Editing a minibinder against a Streptomycetaceae transcriptional regulator

The target was a transcriptional regulator from Streptomycetaceae, possibly a single domain of it.

Target sequence: MSPYAARASTSSAQPSARRRPGGKREIIGAVALQGATELAVAVRAATAAADGPRARVTALARGYLDFAERNPAVYDALFQLDGGLAYAQEDTPEPLKDAFAALLESLGEVARDGVDQGMFTEVFWACLHGLATLTRAGRLPPEDTERRVQLLVDRLAVV

Starting binder sequence: SFEWLDDLYERFGAKFLERLMEEARKNKNEGMIKTFRELLEEEEEEYEEVLEELEEADEEDREEYEEDAEDIAELIRFLKEGLSKV

Folding the sequences together gives this model.
Amino acid sequence: MSPYAARASTSSAQPSARRRPGGKREIIGAVALQGATELAVAVRAATAAADGPRARVTALARGYLDFAERNPAVYDALFQLDGGLAYAQEDTPEPLKDAFAALLESLGEVARDGVDQGMFTEVFWACLHGLATLTRAGRLPPEDTERRVQLLVDRLAVV
Amino acid sequence: SFEWLDDLYERFGAKFLERLMEEARKNKNEGMIKTFRELLEEEEEEYEEVLEELEEADEEDREEYEEDAEDIAELIRFLKEGLSKV
Repeated sequence: MSPYAARASTSSAQPSARRRPGGKREIIGAVALQGATELAVAVRAATAAADGPRARVTALARGYLDFAERNPAVYDALFQLDGGLAYAQEDTPEPLKDAFAALLESLGEVARDGVDQGMFTEVFWACLHGLATLTRAGRLPPEDTERRVQLLVDRLAVV
Repeated sequence: SFEWLDDLYERFGAKFLERLMEEARKNKNEGMIKTFRELLEEEEEEYEEVLEELEEADEEDREEYEEDAEDIAELIRFLKEGLSKV
């Protein structure tokens, strides 16, 4: 099972403080949740059109990277900035769990027997995250993105 | 955390919210624009609640509620300005 079911600590034991760190953080969190919903929709739409497990994982990778490219601010809210959301724990909001589930639906099909499908999905996701962030940072030439996706799929999505 | 670091995070938060709003407008993201409108309504409701607390606040708490009201009002201005360009 993915560590998304693992508990992460939220600081709820402190005395009631009137100081608001700002509704800005709460807004960032709400936007991140909407972004998670949109990512799940985008990935599932891409994979629904694909025929076969390898094609679905390829479509998943393309859909994920396209989402990150078109929505860089939302992507940052979702994965790189603290919006006050619980991640990888029992009280993780449903949109975050569903976004991970959208990835697992296709990636579980290509995980080898005996491999934790959730952990395999995490590894593949980490690769996609690296491709997305390094490309946006100008560290990877964007014209080679499709070749990198094919290499990733060839190595990790072995059916 | 240090007060200097807290101020830095506040400045980043405001700039980041502007990026999020601009992206939603540029992409014509109806779902995200709706999310921002709902958040504006929630902030407006919270603003009214804080003003009610101010009416009942003792001297010890009054300044804190005034600061909360100012923070909420600033956020409402950001949201309204961003949504007015939709």

All structures and binding effects here were computed, not measured, and may be mistaken.

The first trial made G13Q/T35V. By the model's reckoning, this variant was a stronger binder than the starting design. In the binder's first helix, Gly13 had only grazed target Lys24, whereas glutamine lay against both Lys24 and Ile28. In the second helix, Val35 kept threonine's contact with target Gln34. Filling the space beside glycine may have helped, though the edits were not tested separately. Both were carried forward as the current lead.

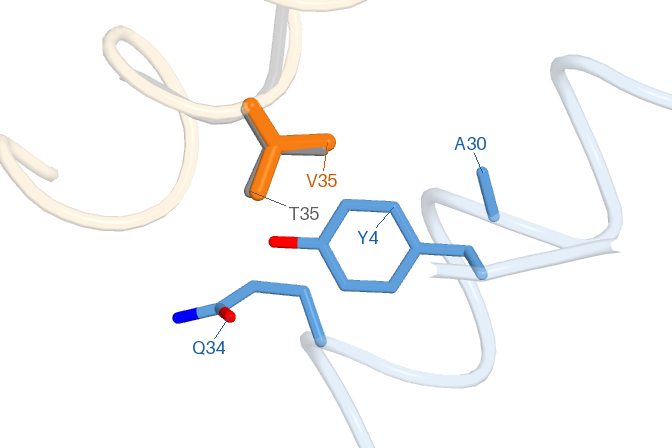
T35V near target Tyr4, Ala30 and Gln34, with the old binder overlaid on the new pose, the old side chain gray, the new orange and target residues blue. These views use one predicted model apiece and draw its polar contacts as dashes; the discussion ignores those that don't recur across predictions.

Next came E10D/D71T, and the predicted result was a neutral change. The shorter Asp10, in the first helix, preserved the salt bridge to target Lys24, while Thr71, in the third, gave up a faint contact with target Arg20. Binder Glu43 and Glu46 also let go of Arg20, and binder Glu74 paired with Lys24, perhaps compensating. The current lead stayed.

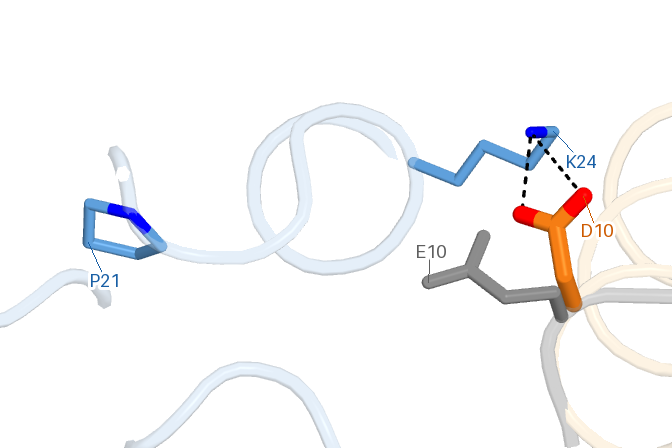
E10D beside target Pro21 and Lys24.

Carrying E38M/Y65F, the binder was unchanged in predicted binding relative to the current lead. Position 38, in the second helix, had no lasting target contact either way. In the third helix, Tyr65 had rested on target Pro15 and phenylalanine did not, suggesting that this contact mattered little. Neither edit was kept.

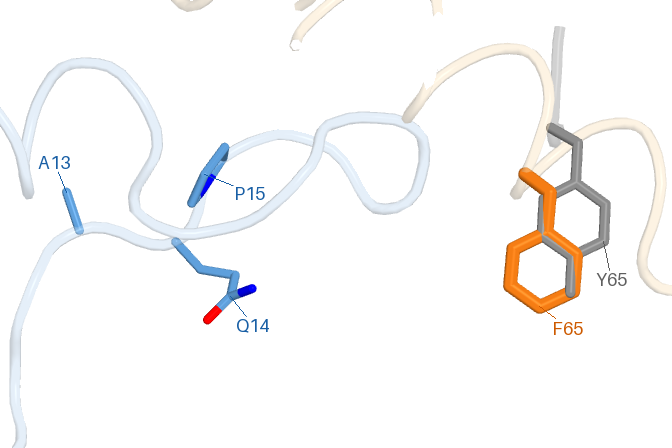
Y65F with target Ala13, Gln14 and Pro15.

The model rated L17Y/E46A a far weaker binder than the current lead. Leu17, in the first helix, had nestled against target Lys24, Ile27 and Ile28. Tyrosine hydrogen-bonded to the Lys24 backbone but lost Ile28, while binder Gln13 also lost Ile28 and binder Glu10 its salt bridge. In the second helix, Ala46 only brushed target Arg20, where glutamate had packed. A bulky, polar-tipped ring plausibly fitted the leucine's site badly, although E46A may have contributed. The pair was discarded.

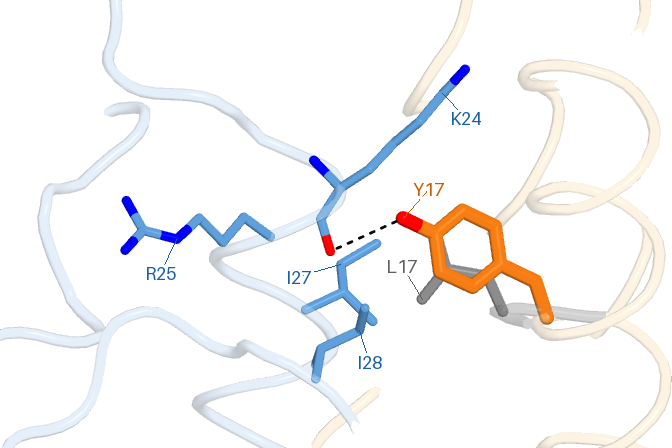
L17Y among target Lys24, Arg25, Ile27 and Ile28.

For E42V/D68E, the computed verdict was neutral. Position 42, in the second helix, stayed clear of the target. In the third helix, Asp68 had skimmed target Arg18, Arg19 and Arg20, and the longer glutamate settled against Arg20. Despite the complementary charges, no salt bridge formed, and the current lead stood.

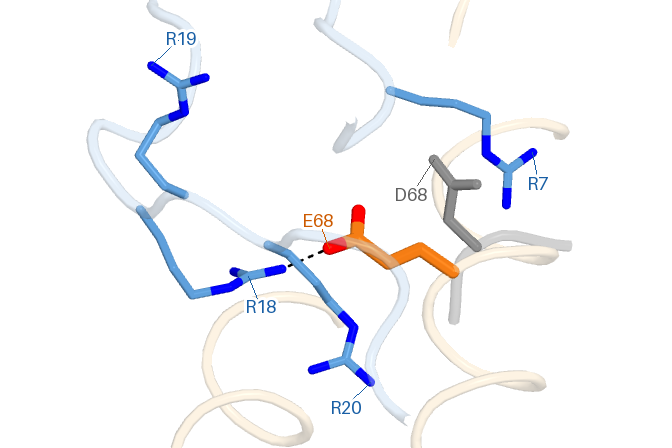
D68E with target Arg7, Arg18, Arg19 and Arg20.

With E64T/D68Q, the binder was expected to hold the target about as well as the current lead. Both edits removed negative charge from the third helix. Thr64 loosened the contact with target Pro15, and Gln68 lost its light touch on target Arg18 to Arg20. This stretch seemed to contribute little, and the edits were dropped.

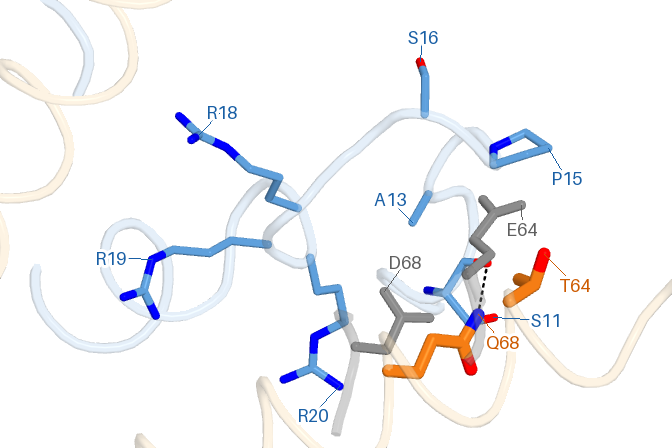
E64T/D68Q near target Pro15, Ser16, Arg18, Arg19 and Arg20.

By the model's estimate, E23F/L75D bound much more weakly than the current lead. Glu23, in the first helix, had lain along target Asn71, Pro72 and Ala73 and hydrogen-bonded to the backbone of Ala73 and Val74. Phenylalanine's ring cannot make those bonds, and it merely grazed Arg70 and Asn71. In the third helix, Asp75 traded leucine's packing on target Gly23, Lys24 and Ile27 for a hydrogen bond to the Gly23 backbone and a salt bridge to Lys24. The binder's Glu10 and Arg19 lost their salt bridges too. Either edit could explain the decline, and neither was retained.

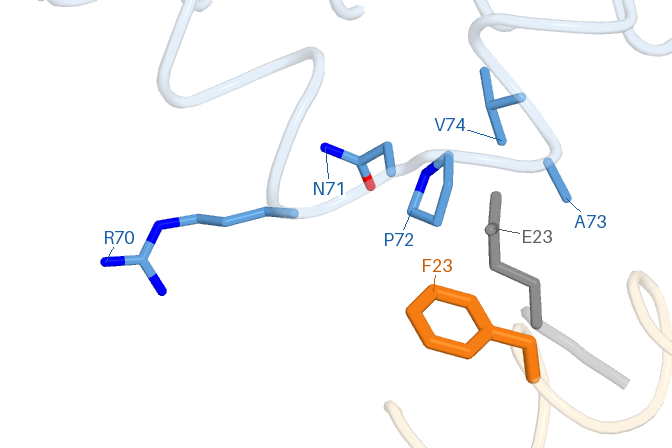
E23F beside target Arg70, Asn71, Pro72, Ala73 and Val74.

The prediction for E46D/E53S, both in the second helix, came to no real change. Asp46 lay against target Arg19 instead of Arg20, and binder Glu43 lost its salt bridge to Arg20. Position 53 remained out of contact. The exact arrangement around these arginines appeared negotiable, and the current lead remained.

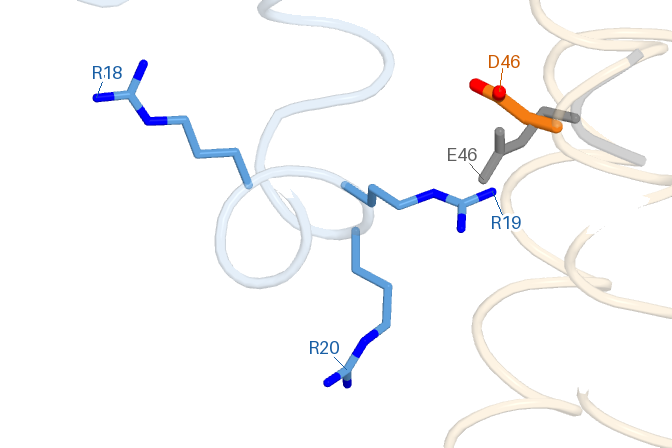
E46D with target Arg18, Arg19 and Arg20.

Bearing Q13E/F16I in its first helix, the binder was modelled as level with the current lead. Glu13 packed on target Lys24 and Ile28 as glutamine had. Phe16 had reached target Ile28, Asp76, Ala77 and Leu81, but the smaller isoleucine kept only Ile28. The pose shifted, binder Leu20 reached Ala77, and binder Glu10 and Glu46 lost their holds on Lys24 and Arg20. The aromatic ring seemed dispensable, but the edits were not adopted.

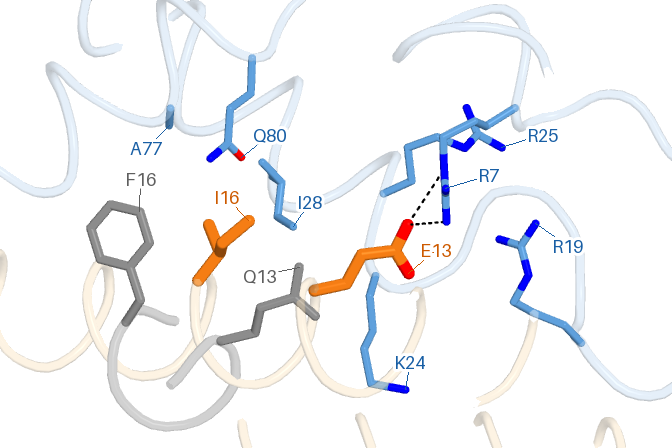
Q13E/F16I with target Lys24, Arg25, Ile28, Ala77 and Gln80.

The model judged F16M/M32I a stronger binder than the current lead. Met16 kept target Ile28, Asp76 and Ala77, giving up Leu81. In the second helix, Ile32 sat on target Val31 and Gln34, as methionine had. Binder Leu20 gained Ala77 and binder Val35 gained Ala30 and Val31, while Glu46 stopped packing on Arg20. The new side chains may have let neighbouring nonpolar residues settle closer, though neither edit could be credited alone. This variant became the current lead.

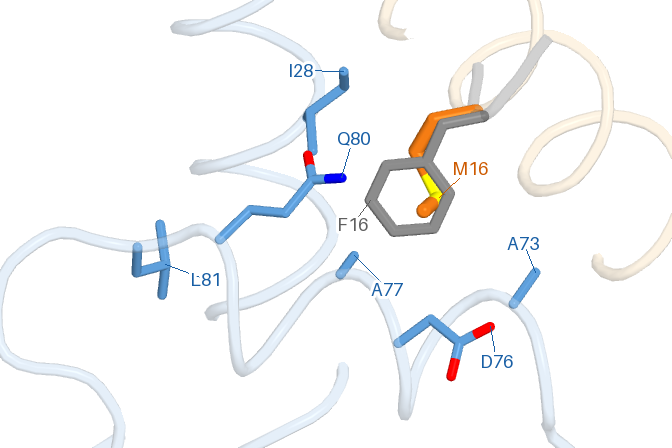
F16M among target Ile28, Ala73, Asp76, Ala77, Gln80 and Leu81.

For E10Q/D68E, the computed effect was neutral. Gln10 replaced the salt bridge to target Lys24 with a hydrogen bond, and Glu68 rested on target Arg20 as aspartate did in the current lead. A charge at position 10 looked optional. Both edits were set aside.

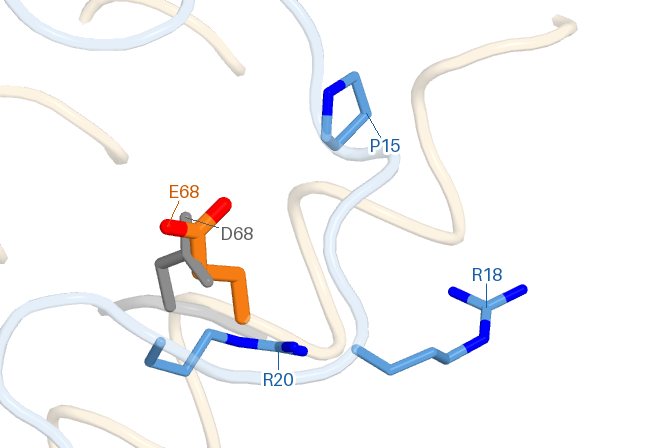
D68E near target Pro15, Arg18 and Arg20.

Carrying E10Q/E45A, the binder matched the current lead in predicted binding. Gln10 again hydrogen-bonded to target Lys24, and position 45, in the second helix, had no persistent target contact before or after. This strengthened the inference that a neutral polar partner sufficed for Lys24. The current lead was retained.

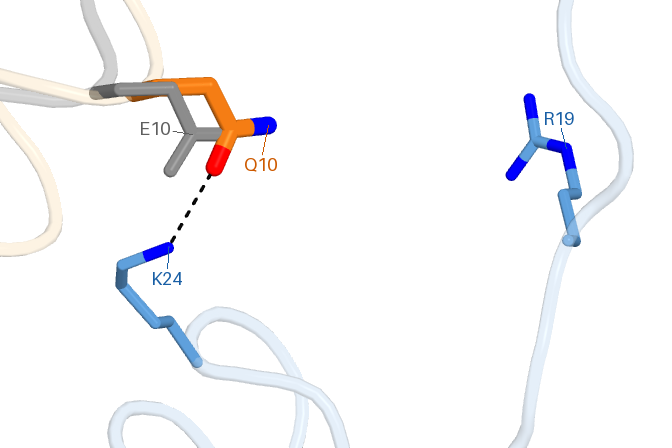
E10Q beside target Arg19 and Lys24.

By the model's account, E41V/D68E was as good a binder as the current lead. Position 41, in the second helix, did not engage the target as either residue, and Glu68 once more lay on target Arg20. Lengthening that acid offered no evident benefit, and neither edit went forward.

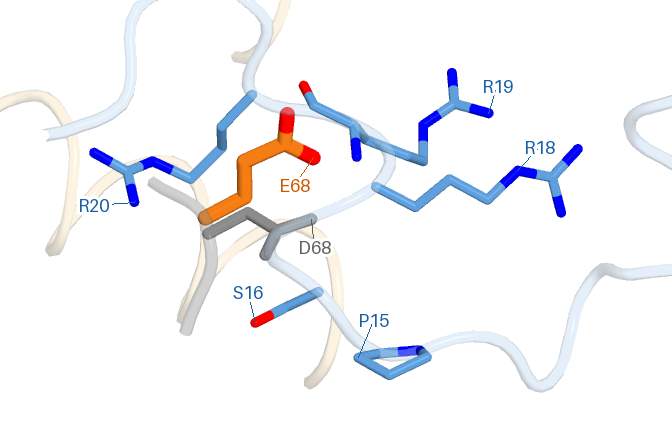
D68E with target Pro15, Ser16, Arg18, Arg19 and Arg20.

The forecast for E56R/E64R was a neutral change. Position 56, in the second helix, stayed off the target, and Arg64 lost only a glancing contact with target Ser16. These charge reversals were probably too peripheral to matter, and were left behind.

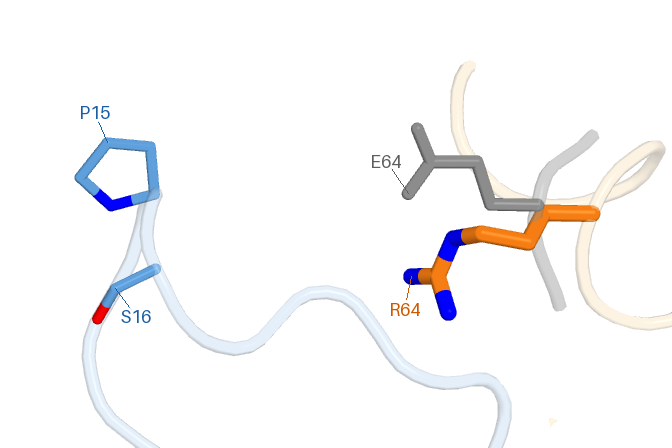
E64R near target Pro15 and Ser16.

With E43D/Y65L, the binder's expected binding was comparable to the current lead's. In the second helix, the shorter Asp43 lost the salt bridge to target Arg20 and only skimmed Pro21, Gly22 and Ile27. Position 65 was out of contact either way. Binder Met16 also left Ala77, and binder Ile72 left Arg20. The contacts did not explain why these losses cost so little. The edits were not kept.

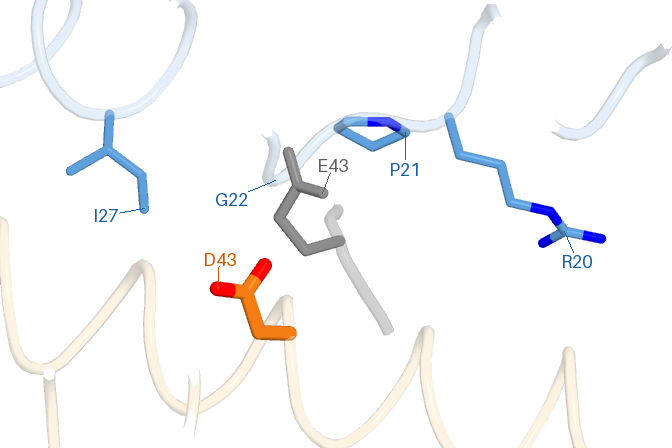
E43D with target Arg20, Pro21, Gly22 and Ile27.

The best design overall carried G13Q/F16M/M32I/T35V. It was predicted to bind better than the starting design, with a confidently modelled interface.

Final binder sequence: SFEWLDDLYERFQAKMLERLMEEARKNKNEGIIKVFRELLEEEEEEYEEVLEELEEADEEDREEYEEDAEDIAELIRFLKEGLSKV

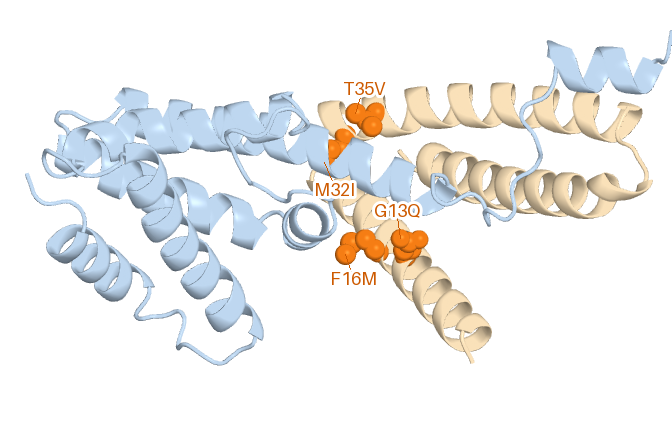
The final complex, with the target pale blue, the binder pale orange and side chains differing from the start as orange spheres.

For this target, the predictions favor nonpolar coverage of Ile27, Ile28, Ala30, Val31, Ala73, Val74 and Ala77. The binder supplied it with Met16, Leu17 and Leu20 in the first helix, Ile32, Val35, Phe36 and Leu39 in the second, and Leu75 in the third. Position 13 suited a side chain long enough to reach target Lys24 and Ile28. Around this core, the favored design kept Glu23 bonding to the target's Ala73 and Val74 backbone, Arg19 paired with target Asp76, and Asn27 and Asn29 bonding to target Asn71 and Glu38, though only Glu23 among these was edited. Position 10 accepted an acid or amide facing target Lys24.

The predictions argue against aromatic rings at binder positions 17 and 23 and an acid at 75, with the caveat that each was tried only alongside another edit. They offer little reason to adjust residues facing target Pro15 to Arg20, or those away from the interface.